# A nanobody against a Spirochaetota acylphosphatase

Our starting design is a 123-residue nanobody that rests its CDR2 and CDR3 loops against a helix and neighboring strands of an acylphosphatase from Spirochaetota. Nothing here has been measured: structures and binding outcomes alike are computed predictions.

Target sequence: MISRLYNFRGYVQNVGFRSFVRNIVTQYGITGWVQNMSDGSVSALFEGEKSNIDNAIAKIVNGNGIVEVTDFVVVEEKYLQQRCFKSFFIKF

Starting nanobody: QVQLVESGGGLAQAGGSLRLSCAASGRTISDYTMAWFRQPPGKEREFVAAGLWSYNLTYYADSVKGRFTISRDNAKNTVYLQMNSLKPEDTAVYYCAAIDKYTFSPSPESKYWGQGTQVTVSS

Folding the sequences together gives this model.
Amino acid sequence: MISRLYNFRGYVQNVGFRSFVRNIVTQYGITGWVQNMSDGSVSALFEGEKSNIDNAIAKIVNGNGIVEVTDFVVVEEKYLQQRCFKSFFIKF
Amino acid sequence: QVQLVESGGGLAQAGGSLRLSCAASGRTISDYTMAWFRQPPGKEREFVAAGLWSYNLTYYADSVKGRFTISRDNAKNTVYLQMNSLKPEDTAVYYCAAIDKYTFSPSPESKYWGQGTQVTVSS
Repeated sequence: MISRLYNFRGYVQNVGFRSFVRNIVTQYGITGWVQNMSDGSVSALFEGEKSNIDNAIAKIVNGNGIVEVTDFVVVEEKYLQQRCFKSFFIKF
Repeated sequence: QVQLVESGGGLAQAGGSLRLSCAASGRTISDYTMAWFRQPPGKEREFVAAGLWSYNLTYYADSVKGRFTISRDNAKNTVYLQMNSLKPEDTAVYYCAAIDKYTFSPSPESKYWGQGTQVTVSS
């Protein structure tokens, strides 16, 4: 399994994006966190199987009519032997 | 690291079609998000299409949606842009670009570029 850190930009703060991300990724057995950043972006760390992360990202960046992701980058990716997080949580 | 060579440009009539090719070498196209950009005469380079095939996603600029299709052939290590219903405003130099896998940005910075292929659409 892998750990992948994303940074998302667009209409992603104050539009329910962190809850939107959590609701999607928990359907795919993804653990980790999502956090608003001071520059207006959102960072999220995803732990799980690569295919499940890829499928979740496709749904996240498709948005929901209010949430709009215009850019995203993978900041870091690494292989995991074990998860570091028990659940997926919103980090303040 | 990755080298990109565009081909298939030329002169077309309005309403016609062209298919551009981007042959990659040095690295496999599956290591990248692959994109097409264009630079119209006297204008800045602008986004046209991207293939984020790891996510099973494609993106298109509004001006080309429904007319242009990005695709790939992994065996030939080649990306294509099928351009249908061409308009004079599609006249530009078309560039193939490779950007980091799993990443998308419409900004033209920090990408590997080909040398471009000229497309000219007459009325």

Numbering runs sequentially along each chain, without an antibody scheme. In CDR2, Leu52 leans on the target's Phe72 and Leu57 on its Ala58, while Tyr55 hydrogen-bonds to the target's Tyr6 and lies against its Asp54, Ile57 and Phe72. In CDR3, Tyr102 meets the target's Arg4 and Lys50, and Thr103, Phe104 and Ser105 follow the target strand from Val74 to Asp71.

Every substitution is in the nanobody. Each mutant is built on, and compared with, the best design so far, which we call the current lead.

## Ser54Arg, Tyr102Arg, Pro106Arg and Ser107Arg

We begin with four arginines at once. Beforehand, Ser54 grazes the target's Asp54, Tyr102 lies against its Arg4 and hydrogen-bonds to its Lys50, Pro106 brushes its Thr70 and Asp71, and Ser107 has no steady partner.

The predicted outcome for engagement of the target is a large improvement, and this mutant becomes the current lead.

The pose shifts. Arg106 and Arg107 form salt bridges with the target's Glu68 and Asp71, respectively. Arg106 also bonds to the target backbone at Val61, Val69 and Thr70, Arg102 pairs backbones with the target's Val74, and Arg54 just reaches its Lys50 and Glu77. Tyr55 moves onto the target's Arg4 and Val74, and Asn56 gains a hydrogen bond to its Asp54. Charge complementarity probably helps, though no single substitution can take the credit.

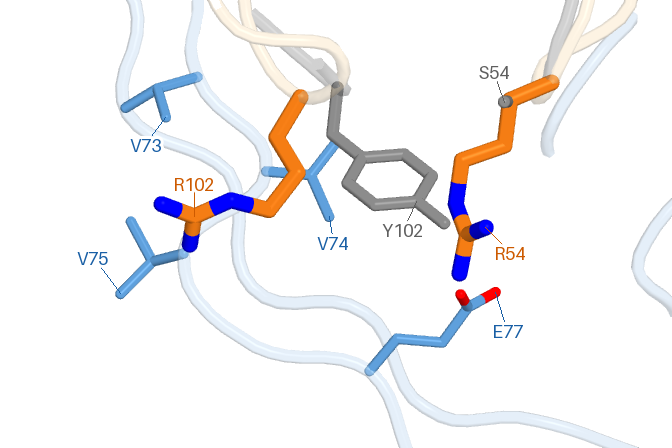
Tyr102Arg and Ser54Arg near the target's Val73, Val74, Val75 and Glu77, with the old binder overlaid on the new pose, old side chains gray, new ones orange and target residues blue. Only one of the repeated predictions is pictured each time, with dashes for its possible hydrogen bonds; the text follows the consensus of the predictions, so the two can differ.

## Arg102Ser

Arg102 makes a backbone-to-backbone hydrogen bond with the target's Val74, and here it becomes serine. In the prediction, this substitution strongly disfavors binding, so we keep the current lead.

The mutant cannot be placed reliably on the target. Serine could make the same backbone bond, so the known contact does not explain the loss.

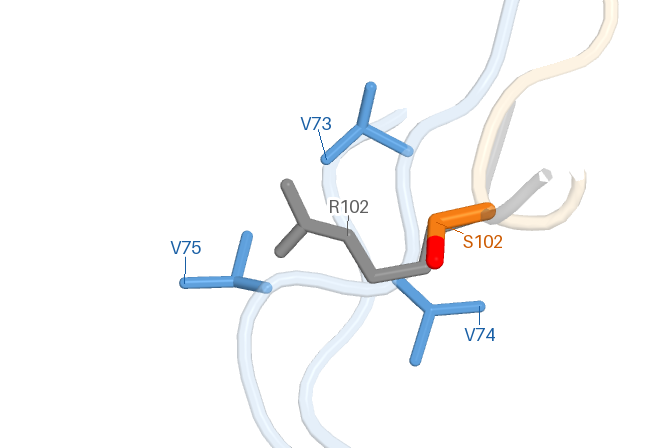
Arg102Ser beside the target's Val73, Val74 and Val75.

## Thr103Arg

Next door, Thr103 only skims the target's Phe72 and Val73. Predicted affinity for the Thr103Arg mutant goes up, and it becomes the current lead.

Arg103 settles against the target's Val73. No salt bridge appears, so the benefit may come from arginine's long hydrocarbon stem covering a surface that threonine hardly reaches.

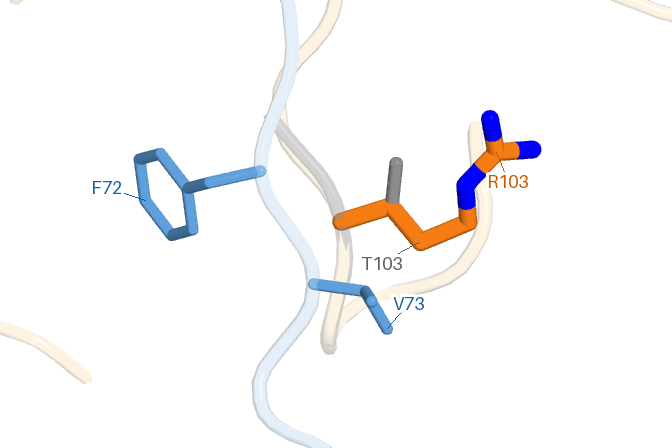
Thr103Arg with the target's Phe72 and Val73.

## Tyr55Leu

Tyr55 rests against the target's Arg4 and Val74. The computed outcome of swapping it for leucine is a large loss, and the current lead stands.

No dependable pose emerges. Leucine is hydrophobic, but it lacks the reach and flat aromatic face that probably let tyrosine span an arginine and a valine.

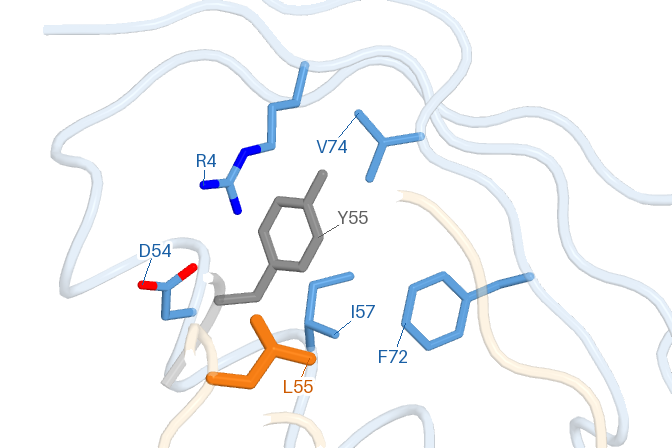
Tyr55Leu among the target's Arg4, Asp54, Ile57, Phe72 and Val74.

## Phe104Tyr

Phe104 lies against the target's Thr70 and Phe72 and pairs backbones with the latter. Adding a hydroxyl to make tyrosine is predicted to disfavor binding, so we leave it behind.

Tyr104 keeps its hold on the target's Phe72 but now touches Val61 instead of Thr70. Arg106 loses its links to the target's Glu68 and Val69, and Asn56 its bond to the target's Asp54. The hydroxyl may fit poorly in this largely nonpolar spot, nudging both loops.

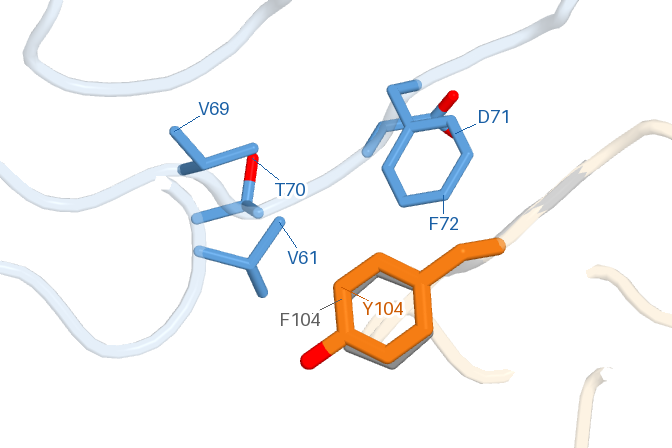
Phe104Tyr near the target's Val61, Thr70 and Phe72.

## Arg54Lys

In the current lead, Arg54 forms a salt bridge with the target's Glu77, and its backbone hydrogen-bonds to the target's Lys50. Predicted affinity for the lysine mutant goes down, and arginine stays.

Lys54 keeps the backbone bond but misses the salt bridge, while Arg106 slips from the target's Val69 and Thr70. Positive charge alone seems insufficient: arginine's longer reach and broader tip probably matter.

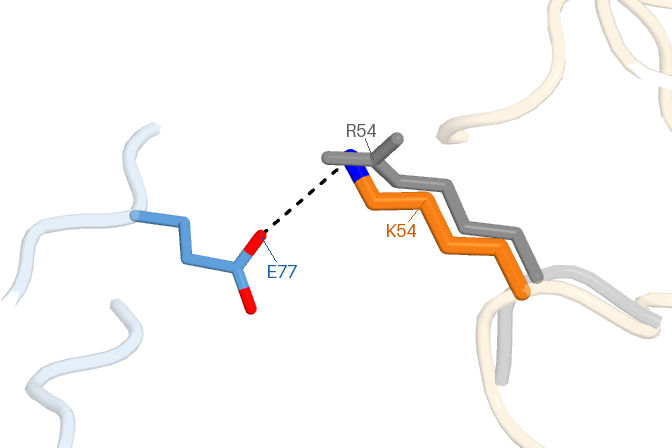
Arg54Lys and the target's Glu77.

## Arg54Trp

Now the same arginine, with its links to the target's Lys50 and Glu77, becomes tryptophan. The modelled outcome for engagement is a large loss, and the current lead is unchanged.

Trp54 finds no lasting contact. Asn56 also lets go of the target's Asp54, and Leu57 of its Phe72. A bulky neutral ring cannot form the salt bridge and appears to unsettle CDR2.

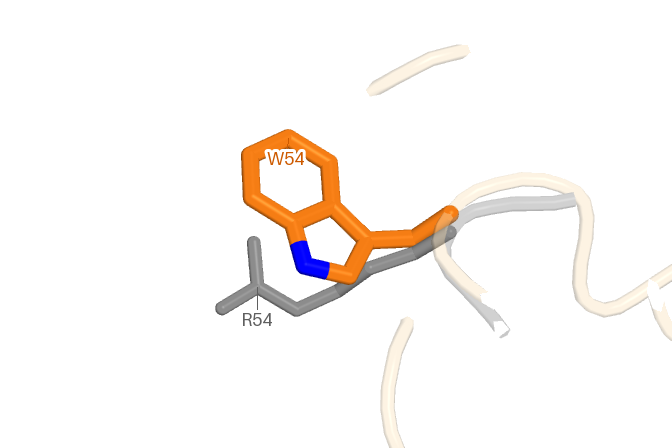
Arg54Trp, with the old binder overlaid on the new pose and no target residue near enough to draw.

## Arg107Gln

Arg107 makes a salt bridge with the target's Asp71. Putting glutamine there is predicted to disfavor binding strongly, and we keep arginine.

Gln107 has no stable partner. Ser105 now presses against the target's Asp71, but the nanobody's Lys65 and Arg106 lose hydrogen bonds to the target's Asn62 and Val69, respectively. A shorter, neutral side chain apparently cannot stand in for the charge pair.

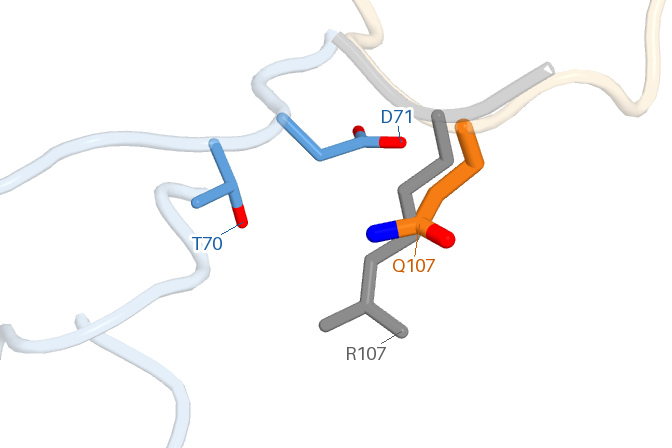
Arg107Gln beside the target's Thr70 and Asp71.

## Asn56Arg

Asn56 hydrogen-bonds to Asp54 on the target's helix. Predicted affinity for the Asn56Arg mutant falls sharply, so it is dropped.

Arg56 ends up close to the target's Lys50, and Arg106 loses its snug contact with the target's Thr70. The longer side chain probably overshoots the aspartate and meets repulsion from the lysine.

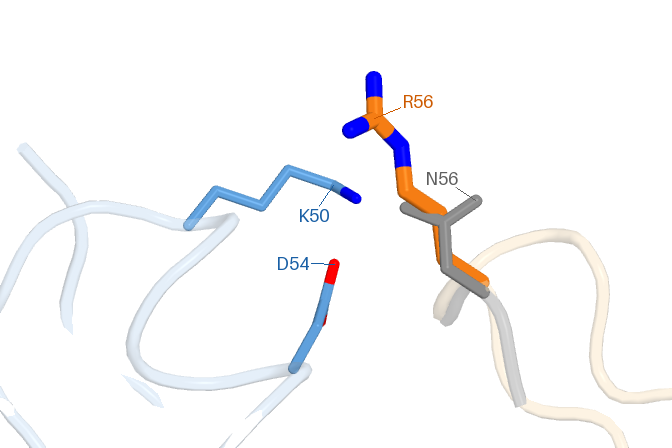
Asn56Arg with the target's Lys50 and Asp54.

## Ser105Asp

Ser105 hydrogen-bonds to the target's Asp71. The predicted outcome of changing it to aspartate is a large loss, and serine remains.

Asp105 sits directly against that target aspartate. Replacing a hydrogen bond with close negative charges is the likely cost.

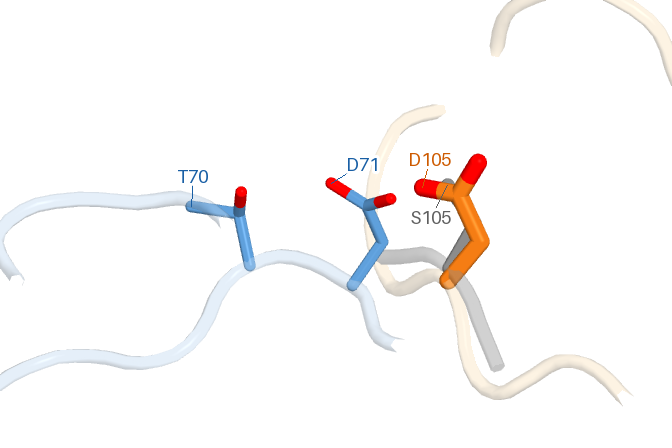
Ser105Asp beside the target's Thr70 and Asp71.

## Leu57Thr, Arg102Tyr, Phe104Gln and Ser105Ala

This mutant alters both loops. Leu57 covers the target's Ala58, Val61 and Phe72, Arg102 bonds to its Val74 backbone, Phe104 engages its Thr70 and Phe72, and Ser105 bonds to its Asp71.

Together, these substitutions strongly disfavor binding in the prediction, and none is kept. The complex has no trustworthy pose. Less hydrophobic cover and the missing serine hydroxyl could both contribute, but we cannot separate the effects.

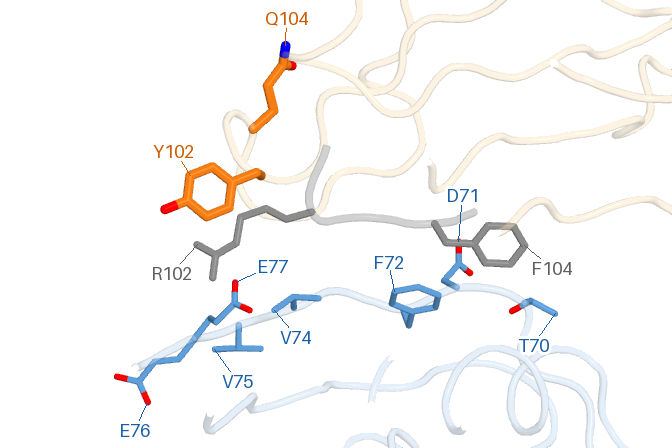
Arg102Tyr and Phe104Gln along the target's Thr70, Asp71, Phe72 and Val74, with the mutant overlaid on the earlier pose.

## Tyr55Gly

We return to Tyr55, lying against the target's Arg4 and Val74, and remove its side chain. Predicted affinity for the glycine mutant drops steeply, and the current lead holds.

As with leucine, the placement is uncertain. Both results suggest that the aromatic side chain anchors CDR2, and glycine may also loosen the loop.

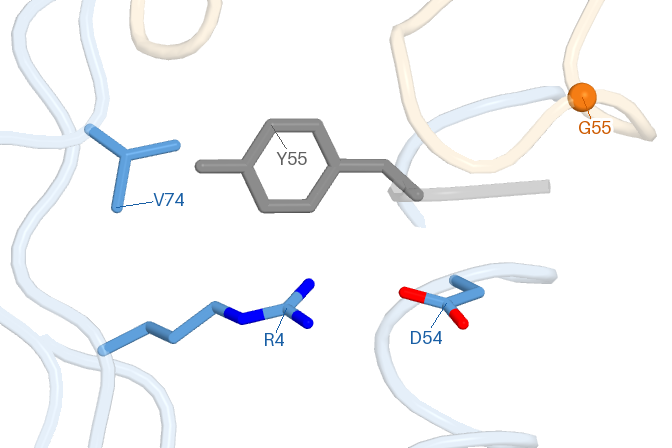
Tyr55Gly near the target's Arg4, Asp54 and Val74.

## Arg54Asn, Arg103Trp, Arg106Pro and Arg107Leu

Here four arginines are replaced. Arg54, Arg106 and Arg107 bridge to the target's Glu77, Glu68 and Asp71, respectively. Arg106 also bonds to the target backbone at Val69 and Thr70, and Arg103 lies on its Val73.

The computed outcome for engagement is a large loss, so the arginines stay. No convincing pose is found. These substitutions remove the charges behind the salt bridges, and proline has no backbone NH to donate, although we cannot apportion the loss.

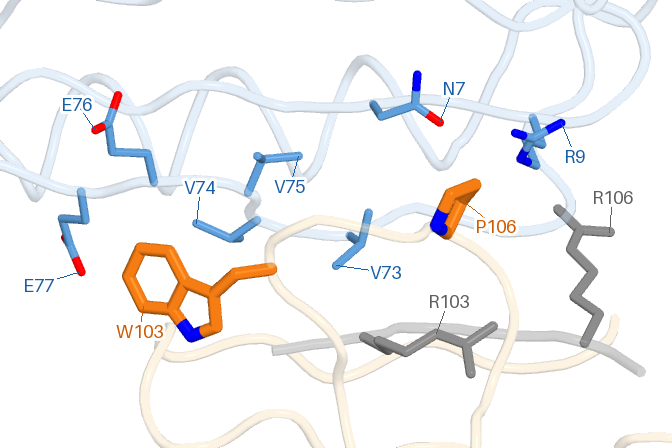
Arg106Pro and Arg103Trp, overlaid on the earlier pose, with target residues including Arg9, Val73, Val74 and Glu77.

## Tyr59Trp

Tyr59 rests on the target's Val61. Enlarging it to tryptophan is predicted to disfavor binding strongly, and tyrosine is retained.

Trp59 touches the target's Phe72 as well as Val61. However, Lys65 loses its bond to the target's Asn62, and Arg106 its links to the target's Glu68 and Val69. The bigger ring probably gains its contact by displacing its neighbors.

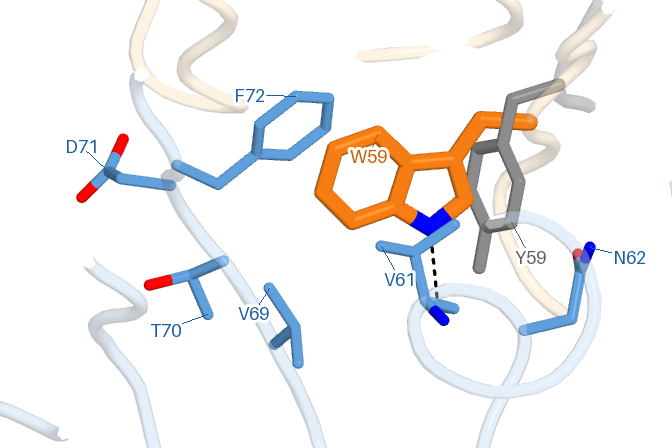
Tyr59Trp near the target's Val61, Asn62, Val69 and Phe72.

## Tyr59His, Arg102Asp, Phe104Gln and Ser105Lys

Before these substitutions, Tyr59 touches the target's Val61, while Arg102, Phe104 and Ser105 hold its strand at Val74, Phe72 and Asp71. Predicted affinity for the combined mutant goes far down, and we stay with the current lead.

Its position on the target is unresolved. Losing the phenylalanine ring or reversing the charge at 102 could be responsible, but neither is tested alone.

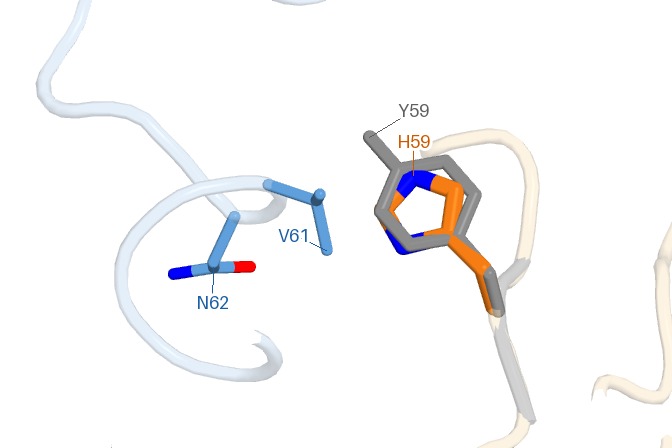
Tyr59His by the target's Val61 and Asn62, with the mutant overlaid on the earlier pose.

## Arg102Ser, with Arg103 in place

This substitution returns on a lead that now carries Arg103. Here Arg102 reaches the target's Val74 backbone through its side chain as well as its own backbone. The predicted outcome is again a large loss, and arginine stays.

This time there is a pose to inspect, and Ser102 keeps only the backbone pairing. Asn56, Leu57 and Arg106 lose contacts, and the nanobody's Glu109 comes close to the target's like-charged Asp71. Both serine mutants suggest that arginine's side chain helps steady the wider interface.

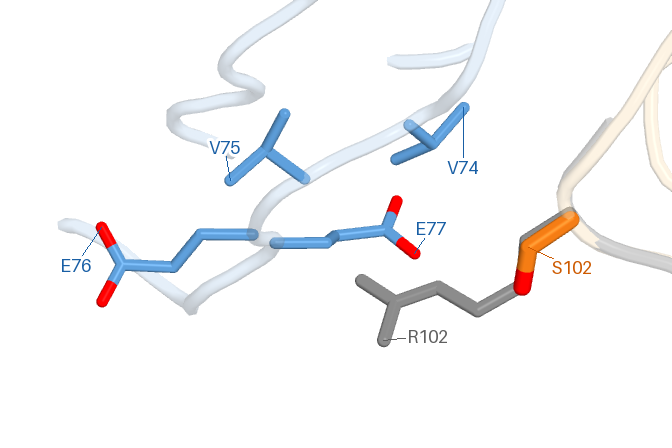
Arg102Ser alongside the target's Val74, Val75, Glu76 and Glu77.

## Leu52Asn

Leu52 leans on the target's Phe72. Asparagine in its place disfavors binding in the prediction, so the current lead remains.

Asn52 makes no consistent contact. Arg103 leaves the target's Val73, and Arg106 gains a bond to its Val61 backbone but loses the Glu68 salt bridge. A polar group of roughly leucine's size probably suits this nonpolar neighborhood poorly.

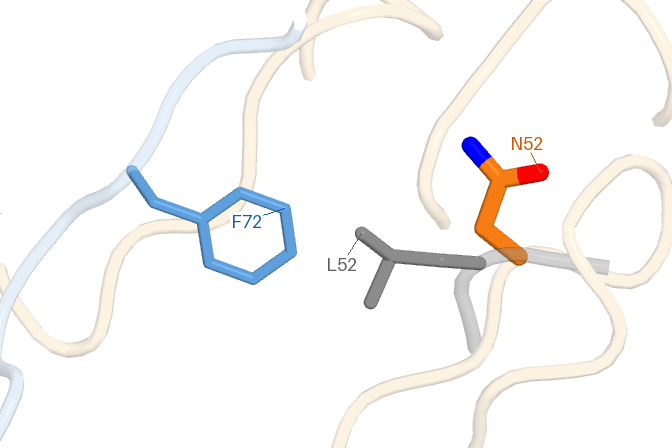
Leu52Asn and the target's Phe72.

## Leu52Ala

The same leucine, against the target's Phe72, now becomes alanine. Predicted affinity for this mutant rises sharply, and it becomes the current lead.

Ala52 has no steady target contact either, but Tyr55 now reaches the target's Phe72. The gain comes despite Lys65 losing its bond to the target's Asn62 and Arg106 easing off its Thr70. Alanine plausibly makes room for the tyrosine without adding a polar group, whereas asparagine is both larger and polar.

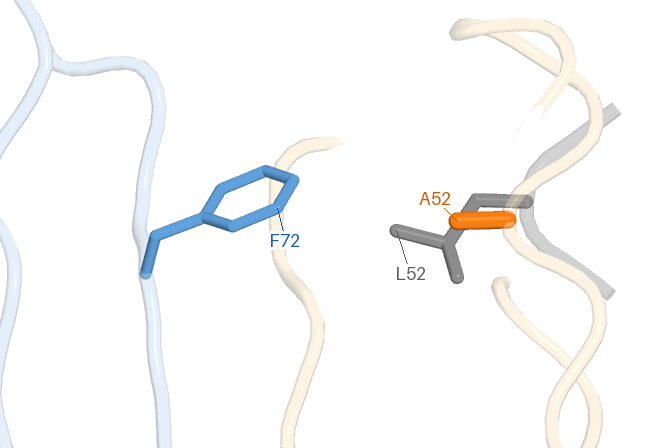
Leu52Ala and the target's Phe72.

## What this target wants from a binder

The best design overall carries Leu52Ala, Ser54Arg, Tyr102Arg, Thr103Arg, Pro106Arg and Ser107Arg. It is predicted to bind far better than the start, with a confidently modelled interface.

Final nanobody: QVQLVESGGGLAQAGGSLRLSCAASGRTISDYTMAWFRQPPGKEREFVAAGAWRYNLTYYADSVKGRFTISRDNAKNTVYLQMNSLKPEDTAVYYCAAIDKRRFSRRPESKYWGQGTQVTVSS

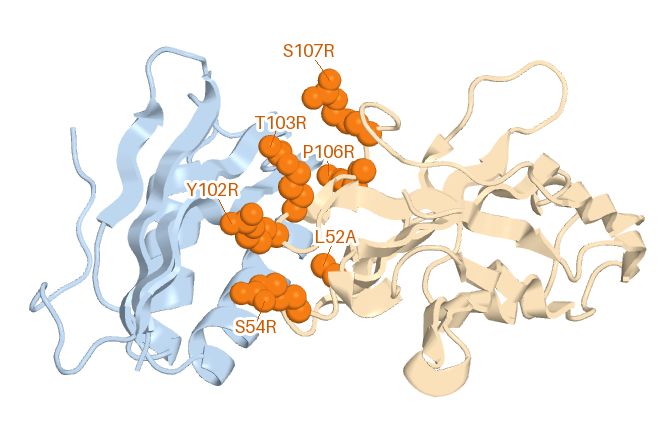
The whole final complex, with the target pale blue, the nanobody pale orange and the side chains that differ from the start as orange spheres.

The predictions favor hydrophobic cover around the target's Phe72, supplied by the nanobody's Tyr55, Leu57 and Phe104, with Tyr59 on the target's nearby Val61. Position 55 appears to need its aromatic ring, while position 52 does best small and nonpolar.

They also favor a CDR3 that pairs backbones with the target's Val74, Phe72 and Thr70 through positions 102, 104 and 106, with arginine at 102 and another at 103 lying over the target's Val73. Arginines at 54, 106 and 107 meet the target's Glu77, Glu68 and Asp71, although Arg106 is never tested alone. Short, neutral hydrogen-bonding side chains suit positions 56 and 105, opposite the target's Asp54 and Asp71.

The predictions argue against positive charge at 56 near the target's Lys50, negative charge at 105 beside its Asp71, and larger rings at 59 or 104. Even conservative swaps, such as lysine at 54 or tyrosine at 104, are expected to weaken binding, so each side chain should match its partner in reach and shape as well as charge.